# Nanobody design against an avian endostatin-domain protein

The target is a collagenase NC10/endostatin domain-containing protein from Neognathae, possibly a single domain of it: MGRGGQLSPDRPPCPSQRQTWVFRSKELMLRSGSSVPEGSLVYVQEGSNAFLRTPRGWSRLLVPCWEWGREGATMWLAPPNCSSALRLVALNVPLSGDMSGIRGADLQCYRQSQEARLYGTFRAFLSAPSQDLASIVKRTDRTLPIVNLKGQLLARSWSSLLQSQAGAAPRSPIYTFNGRNVLTDALWPRRLAWHGSTPRGGHAQRRDCQGWRSSGPGGGLAAPLGQGRLLAGRRHNCSEALVVLCVEVAFPYRHMW

The starting binder is a 117-residue nanobody: QVQLQESGGGLVQPGGSLRLSCAASGFTSSILAMRWYRQAPGEEREFVAFIATISSSTNYADSVKGRFTISRDNGKNTLYLQMNSLKPEDTAVYFCVADLNSGSDSWGQGTQVTVSS

The predicted pose of the binder on its target:
């Protein structure tokens, strides 16, 4: 019962999280609100959801399936309902081909996700000699749908996103971390996104702005957003400032930064 | 919270050059990128050029590529637009714009550029 109870008899309980509650339904949980202390973790069997009792009521906990499978999750009677989607988000400003490499682009995805209080791990939607875009999402997560920050569908799966079966054509917005819609906002007059990838998500040789380290003459592959295939498109001059996308690939782990 | 002041506009003959300046003040650490826009009488505002504060990333409207150059003075929070080979169709009020970390933007009051013989 409770926190997996390795039953370390000397570990003091956290005062606000000493008790784990299980209800058959959300209705029963809501009716019991006055009886559930603030800070309690609550599991609802119907729908497999977890909640936190807050001063203002209840907060639903989103936990991705891979995070639930970690050692921490073995402390629960049953796993909460996992996150069933990966988020695709744009950087807050367009960038040229000089992003200081994949590492620099990934750092921007990380920093902006932290500023937006998003607790997944976001990586740049780019290919380079050091990595194929297709490989950045774990195989076990490639069947998850891809959504924007508001949960609206962008693609049915990672595979569908890469195979030019991108989900919604221009019907679903792509948002920046700070909430601007890249399909309509004046900051992106061209609505083009860098990728540097073949249609299958591999590295497109010499079409990646020298591994995303050059804003000089040369080329990088970019595709129009909101129409057609996300990995289609043609070469663009690396001096152009275009959309850079980030995709959620993992929840935070202890070794982050 | 960010204030922008443009300067350097004026009258110039076709083929001539001008350099516009935009001084940023206030909470300038919130600026992610800066842009130039222009508006001719009776027309909508038109994107001209873009520069990011983190890198040398730039972008230009097709109508000004090769003639205009956007740049920043990193130490003085000043944005520049070097305009060469000016044409009568470049006549407009030019605005400096700062794109802020909050997702909003801040606009200057504009400076008039007139290209006529």

Numbering is sequential along each chain and follows no antibody scheme. Residues belong to the binder unless marked as the target's. All structures and effects on binding are estimates from computation, not measurements.

The site consists mostly of loops, with helices along one edge. Initially, CDR1 meets target V93 and L187, CDR2 meets target P94, S96, L187 and A241, and CDR3 meets target N178, R180 and L187. This design is the first lead, and each variant is built on the current lead.

## Contacts around target V93, L187 and A241

The A33G/D99K variant should bind less tightly than the current lead. A33 only grazes target V93, whereas D99 forms a salt bridge with target R180 and rests against target L187. The variant cannot be placed reliably. Lysine facing arginine is plausibly repulsive, though glycine may also loosen CDR1.

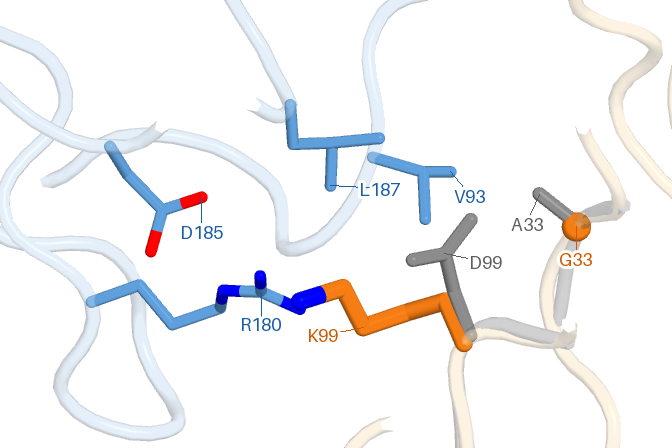
A33G/D99K laid onto the earlier pose near target V93, R180, D185 and L187, with old side chains gray, new ones orange and target residues blue. The close-ups each come from a single predicted structure, whose polar contacts are dashed; only those that persist from model to model count as bonds in the text.

F50L/S102E vs. the current lead: predicted weaker. F50 lies against target P94, L187 and A241, while S102 just brushes target N178. The binding geometry again becomes uncertain. Leucine may be too small to replace the ring, but the added glutamate could also matter.

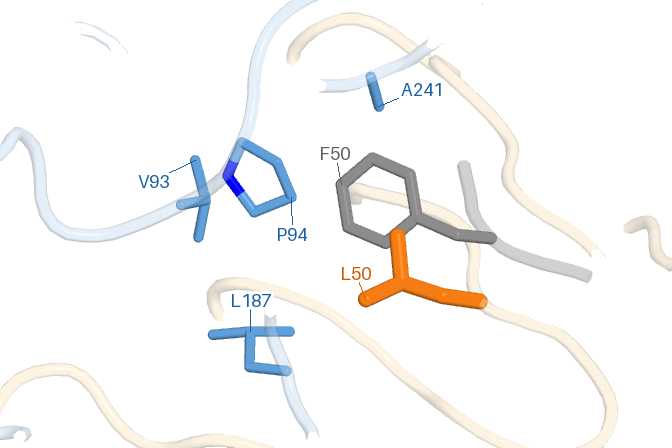
F50L among target V93, P94, L187 and A241.

Under the L32I/S102D variant, interaction with the target is predicted to be favoured. I32 keeps leucine's contact with target V93 and adds target N92, while D102, like the serine, hardly reaches target N178. Isoleucine's branching may fit this loop better, although its effect is not isolated. Both substitutions are carried forward.

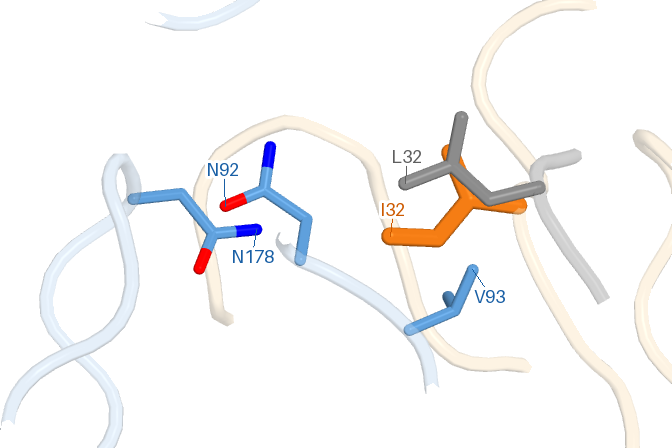
L32I beside target N92, V93 and N178.

The R35L/N59D variant should bind far less tightly than the current lead. R35 sits near the like charge of target R180, but also leans on target L187. N59 hydrogen-bonds to the backbone of target A241. No reliable pose emerges, so any benefit from removing the repulsion is presumably outweighed. Aspartate lacks asparagine's side-chain hydrogen-bond donor, which may contribute.

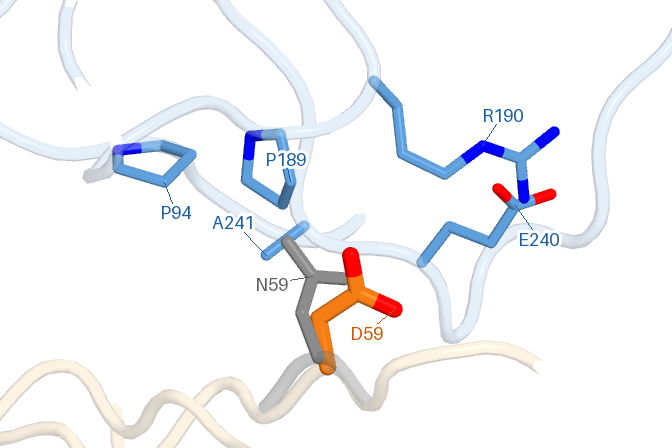
N59D laid onto the earlier pose near target P94, P189, R190, E240 and A241.

## CDR3 beside target N178 and E115

N101I vs. the current lead: predicted much weaker. N101 hydrogen-bonds to target N178 through its own backbone, which isoleucine could in principle do too, yet the variant has no dependable pose. A branched hydrophobic side chain may distort the loop or suit these polar surroundings poorly.

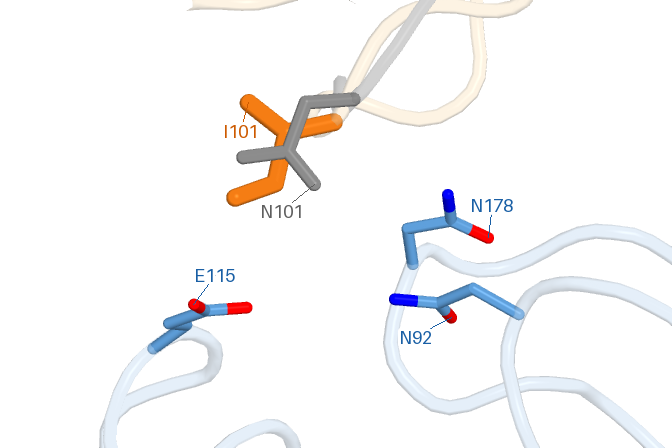
N101I near target N92, E115 and N178.

Under the N101Q/D102S/D105S variant, interaction is expected to be favoured. Q101 keeps the backbone bond to target N178, and its longer side chain reaches target E115 for a new hydrogen bond. Position 102 returns to serine, still at the margin, and S105 replaces a salt bridge to target R180 with a hydrogen bond. The new reach is a likely, though unproven, source of the gain. This variant becomes the lead.

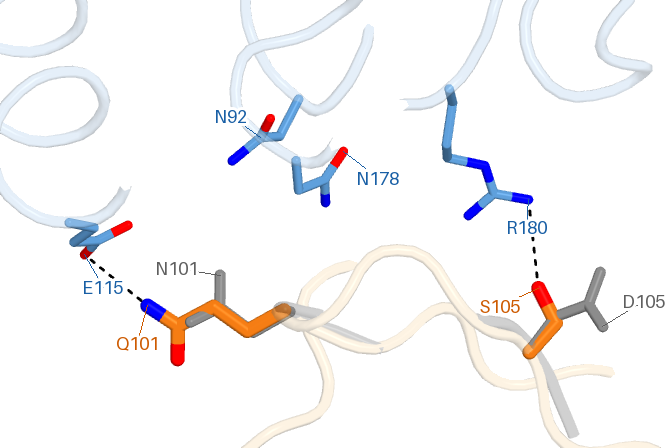
N101Q and D105S with target N92, E115, N178 and R180.

## CDR2 along target L95, with neighbouring loops

The I54N/Q101T variant should bind less tightly than the current lead. I54 nestles against target V93 and L95, whereas asparagine makes no lasting contact, and S57 also loses touch with target L95. T101 retains the backbone bond but not the bond to target E115, probably because it is too short. Either substitution could explain the decline.

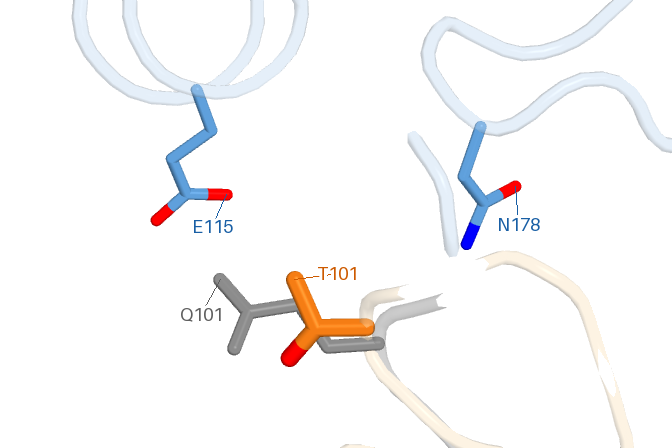
Q101T near target E115 and N178.

S55F/G103Q vs. the current lead: predicted stronger. Serine only skims target L95, but F55 spreads over target L95, M99, G104 and Q108, a largely nonpolar patch suited to a ring. Where glycine made little contact, Q103 lies along target N178, G179 and R180 and adds hydrogen bonds. A52 gains contact with target V93, while D99 and S105 lose their bonds to target R180. Both substitutions enter the lead.

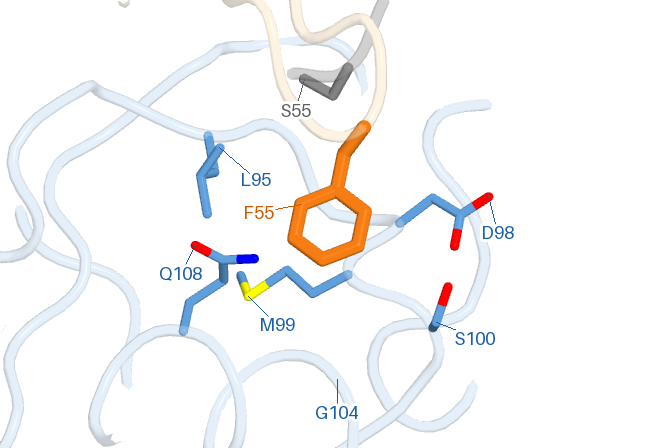
S55F with target L95, D98, M99, S100, G104 and Q108.

Under the I32M/F55N/S105T variant, interaction is predicted to be strongly disfavoured. N55 trades the ring's broad contact for a hydrogen bond to the backbone of target D98. M32 touches target N92 instead of V93, and A52 and I54 also lose that valine. T105 gives up serine's faint contact with target R180. The D99 salt bridge returns, but apparently cannot offset so much lost hydrophobic contact.

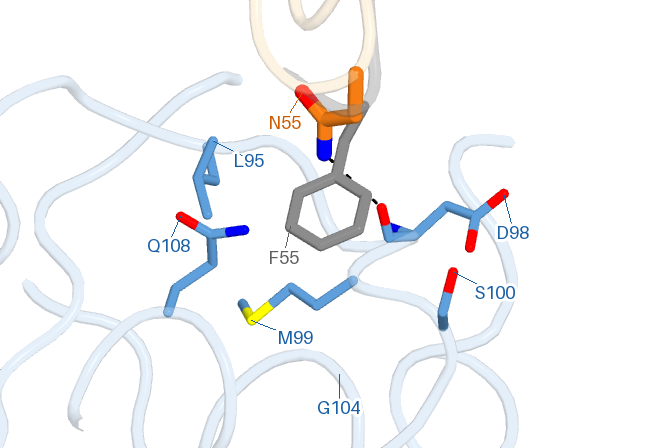
F55N with target L95, D98, M99, S100, G104 and Q108.

The T58I/S104N variant should bind less tightly than the current lead. Before and after, position 58 only grazes target S239 and A241, and position 104 only grazes target R180. The contacts do not explain this result.

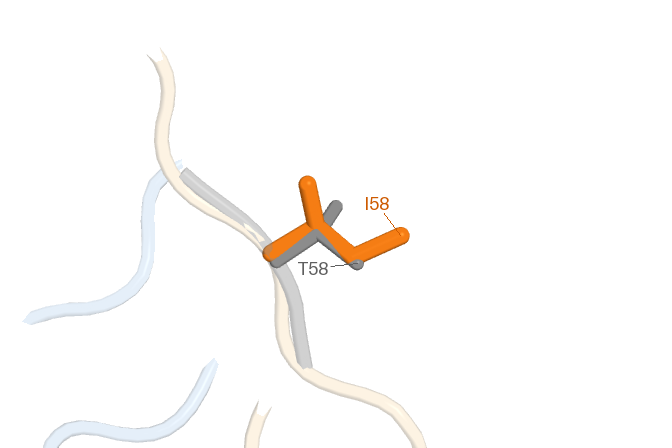
T58I, with no target residue close enough to be drawn.

I32Y/L100V vs. the current lead: predicted much weaker. Y32 keeps contact with target V93, extends to target N92, N178 and R180, and hydrogen-bonds to that arginine. V100 loses leucine's slight contact with target R180. The D99 salt bridge reappears, but Q101 loses its backbone bond to target N178, and S57 no longer rests against target S96. The bulky tyrosine may displace neighbouring loops, though valine's share is unknown.

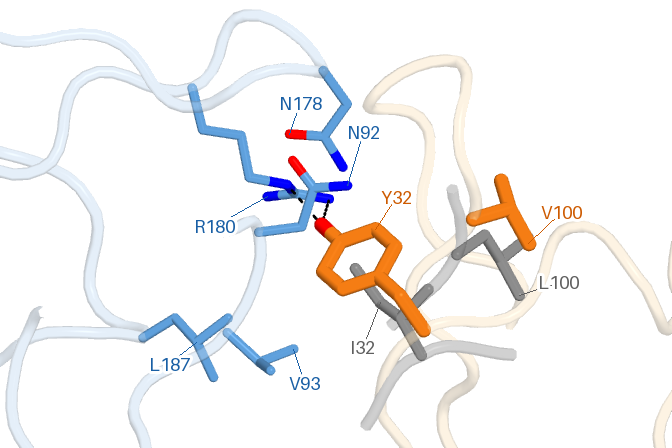
I32Y/L100V near target N92, V93, N178, R180 and L187.

## The target R180 and M99 sides of the site

Under the Q103G variant, interaction is expected to be favoured. Restoring glycine gives up glutamine's hydrogen bonds and close fit along target N178 to R180, but D99 regains its salt bridge with target R180. Glutamine may have been obstructing that pairing. The reversion is kept, and since only S55F remains from S55F/G103Q, the earlier gain can be credited to phenylalanine.

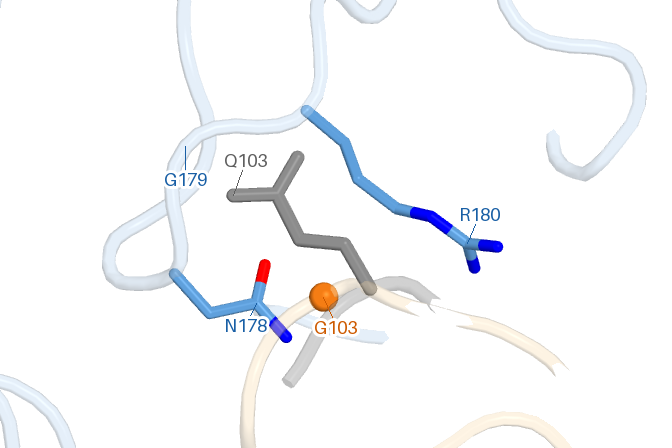
Q103G beside target N178, G179 and R180.

The F55L/S102I variant should bind less tightly than the current lead. L55 still meets target L95 and M99 but falls short of target G104 and Q108, and S57 loses a hydrogen bond to target S96. Position 102 remains marginal. This suggests that size matters at 55 as well as hydrophobicity, although isoleucine may contribute.

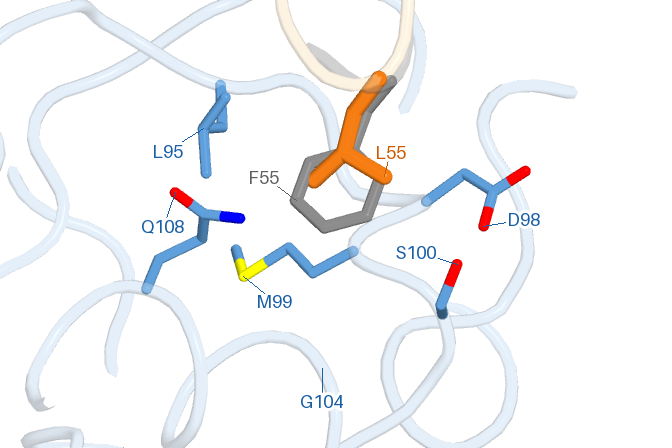
F55L with target L95, D98, M99, S100, G104 and Q108.

S105E vs. the current lead: predicted about equivalent. Serine hardly touches target R180, while glutamate forms a salt bridge with it but also approaches the negatively charged target D185. Attraction and repulsion may cancel, and the lead keeps serine.

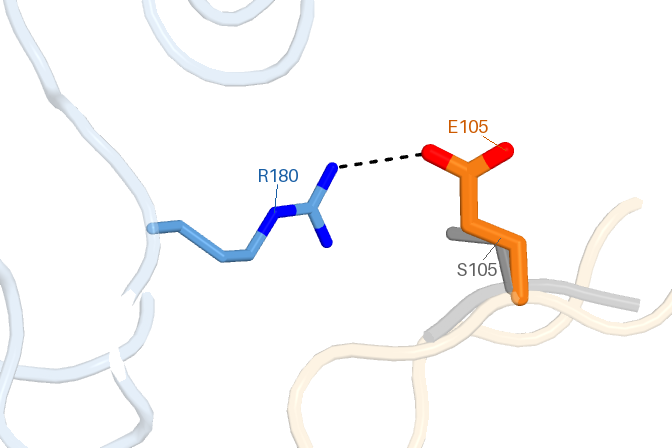
S105E beside target R180.

## What the target wants

The best design carries L32I/S55F/N101Q/D105S and is predicted to bind far better than the start, with a confidently modelled interface: QVQLQESGGGLVQPGGSLRLSCAASGFTSSIIAMRWYRQAPGEEREFVAFIATIFSSTNYADSVKGRFTISRDNGKNTLYLQMNSLKPEDTAVYFCVADLQSGSSSWGQGTQVTVSS

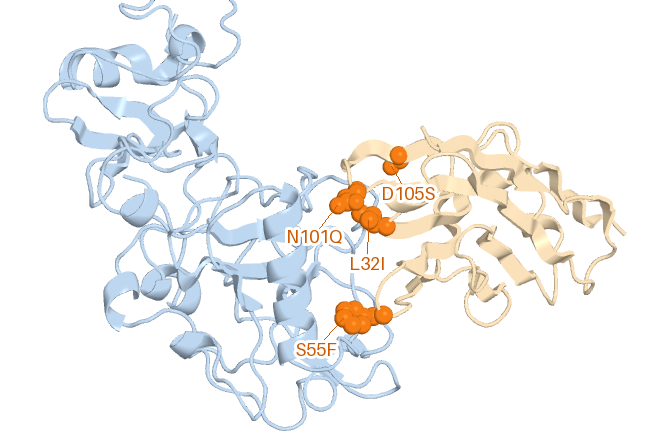
The final complex, with the target pale blue, the binder pale orange and side chains that differ from the start as orange spheres.

The predictions favour a hydrophobic core over the target's loop from V93 to M99. The best-supported choice is a large aromatic ring at 55, reaching target G104 and Q108. Compact hydrophobic residues, I32, A52 and I54, cover target V93, and F50 lies against target P94 and L187.

Around this core, the predictions favour aspartate at 99 for target R180, a long polar side chain at 101 for target E115, and glycine at 103. S57 and N59 supply hydrogen bonds to target S96 and A241, and R35 remains against target L187 despite its charge.

They argue against glutamine at 103 and isoleucine at 101, and show no gain from glutamate at 105. With less certainty, because these substitutions came in groups, they also discourage smaller residues at 50 or 55, asparagine at 54, methionine or tyrosine at 32, and lysine at 99. Above all, they caution against new contacts that cost established ones.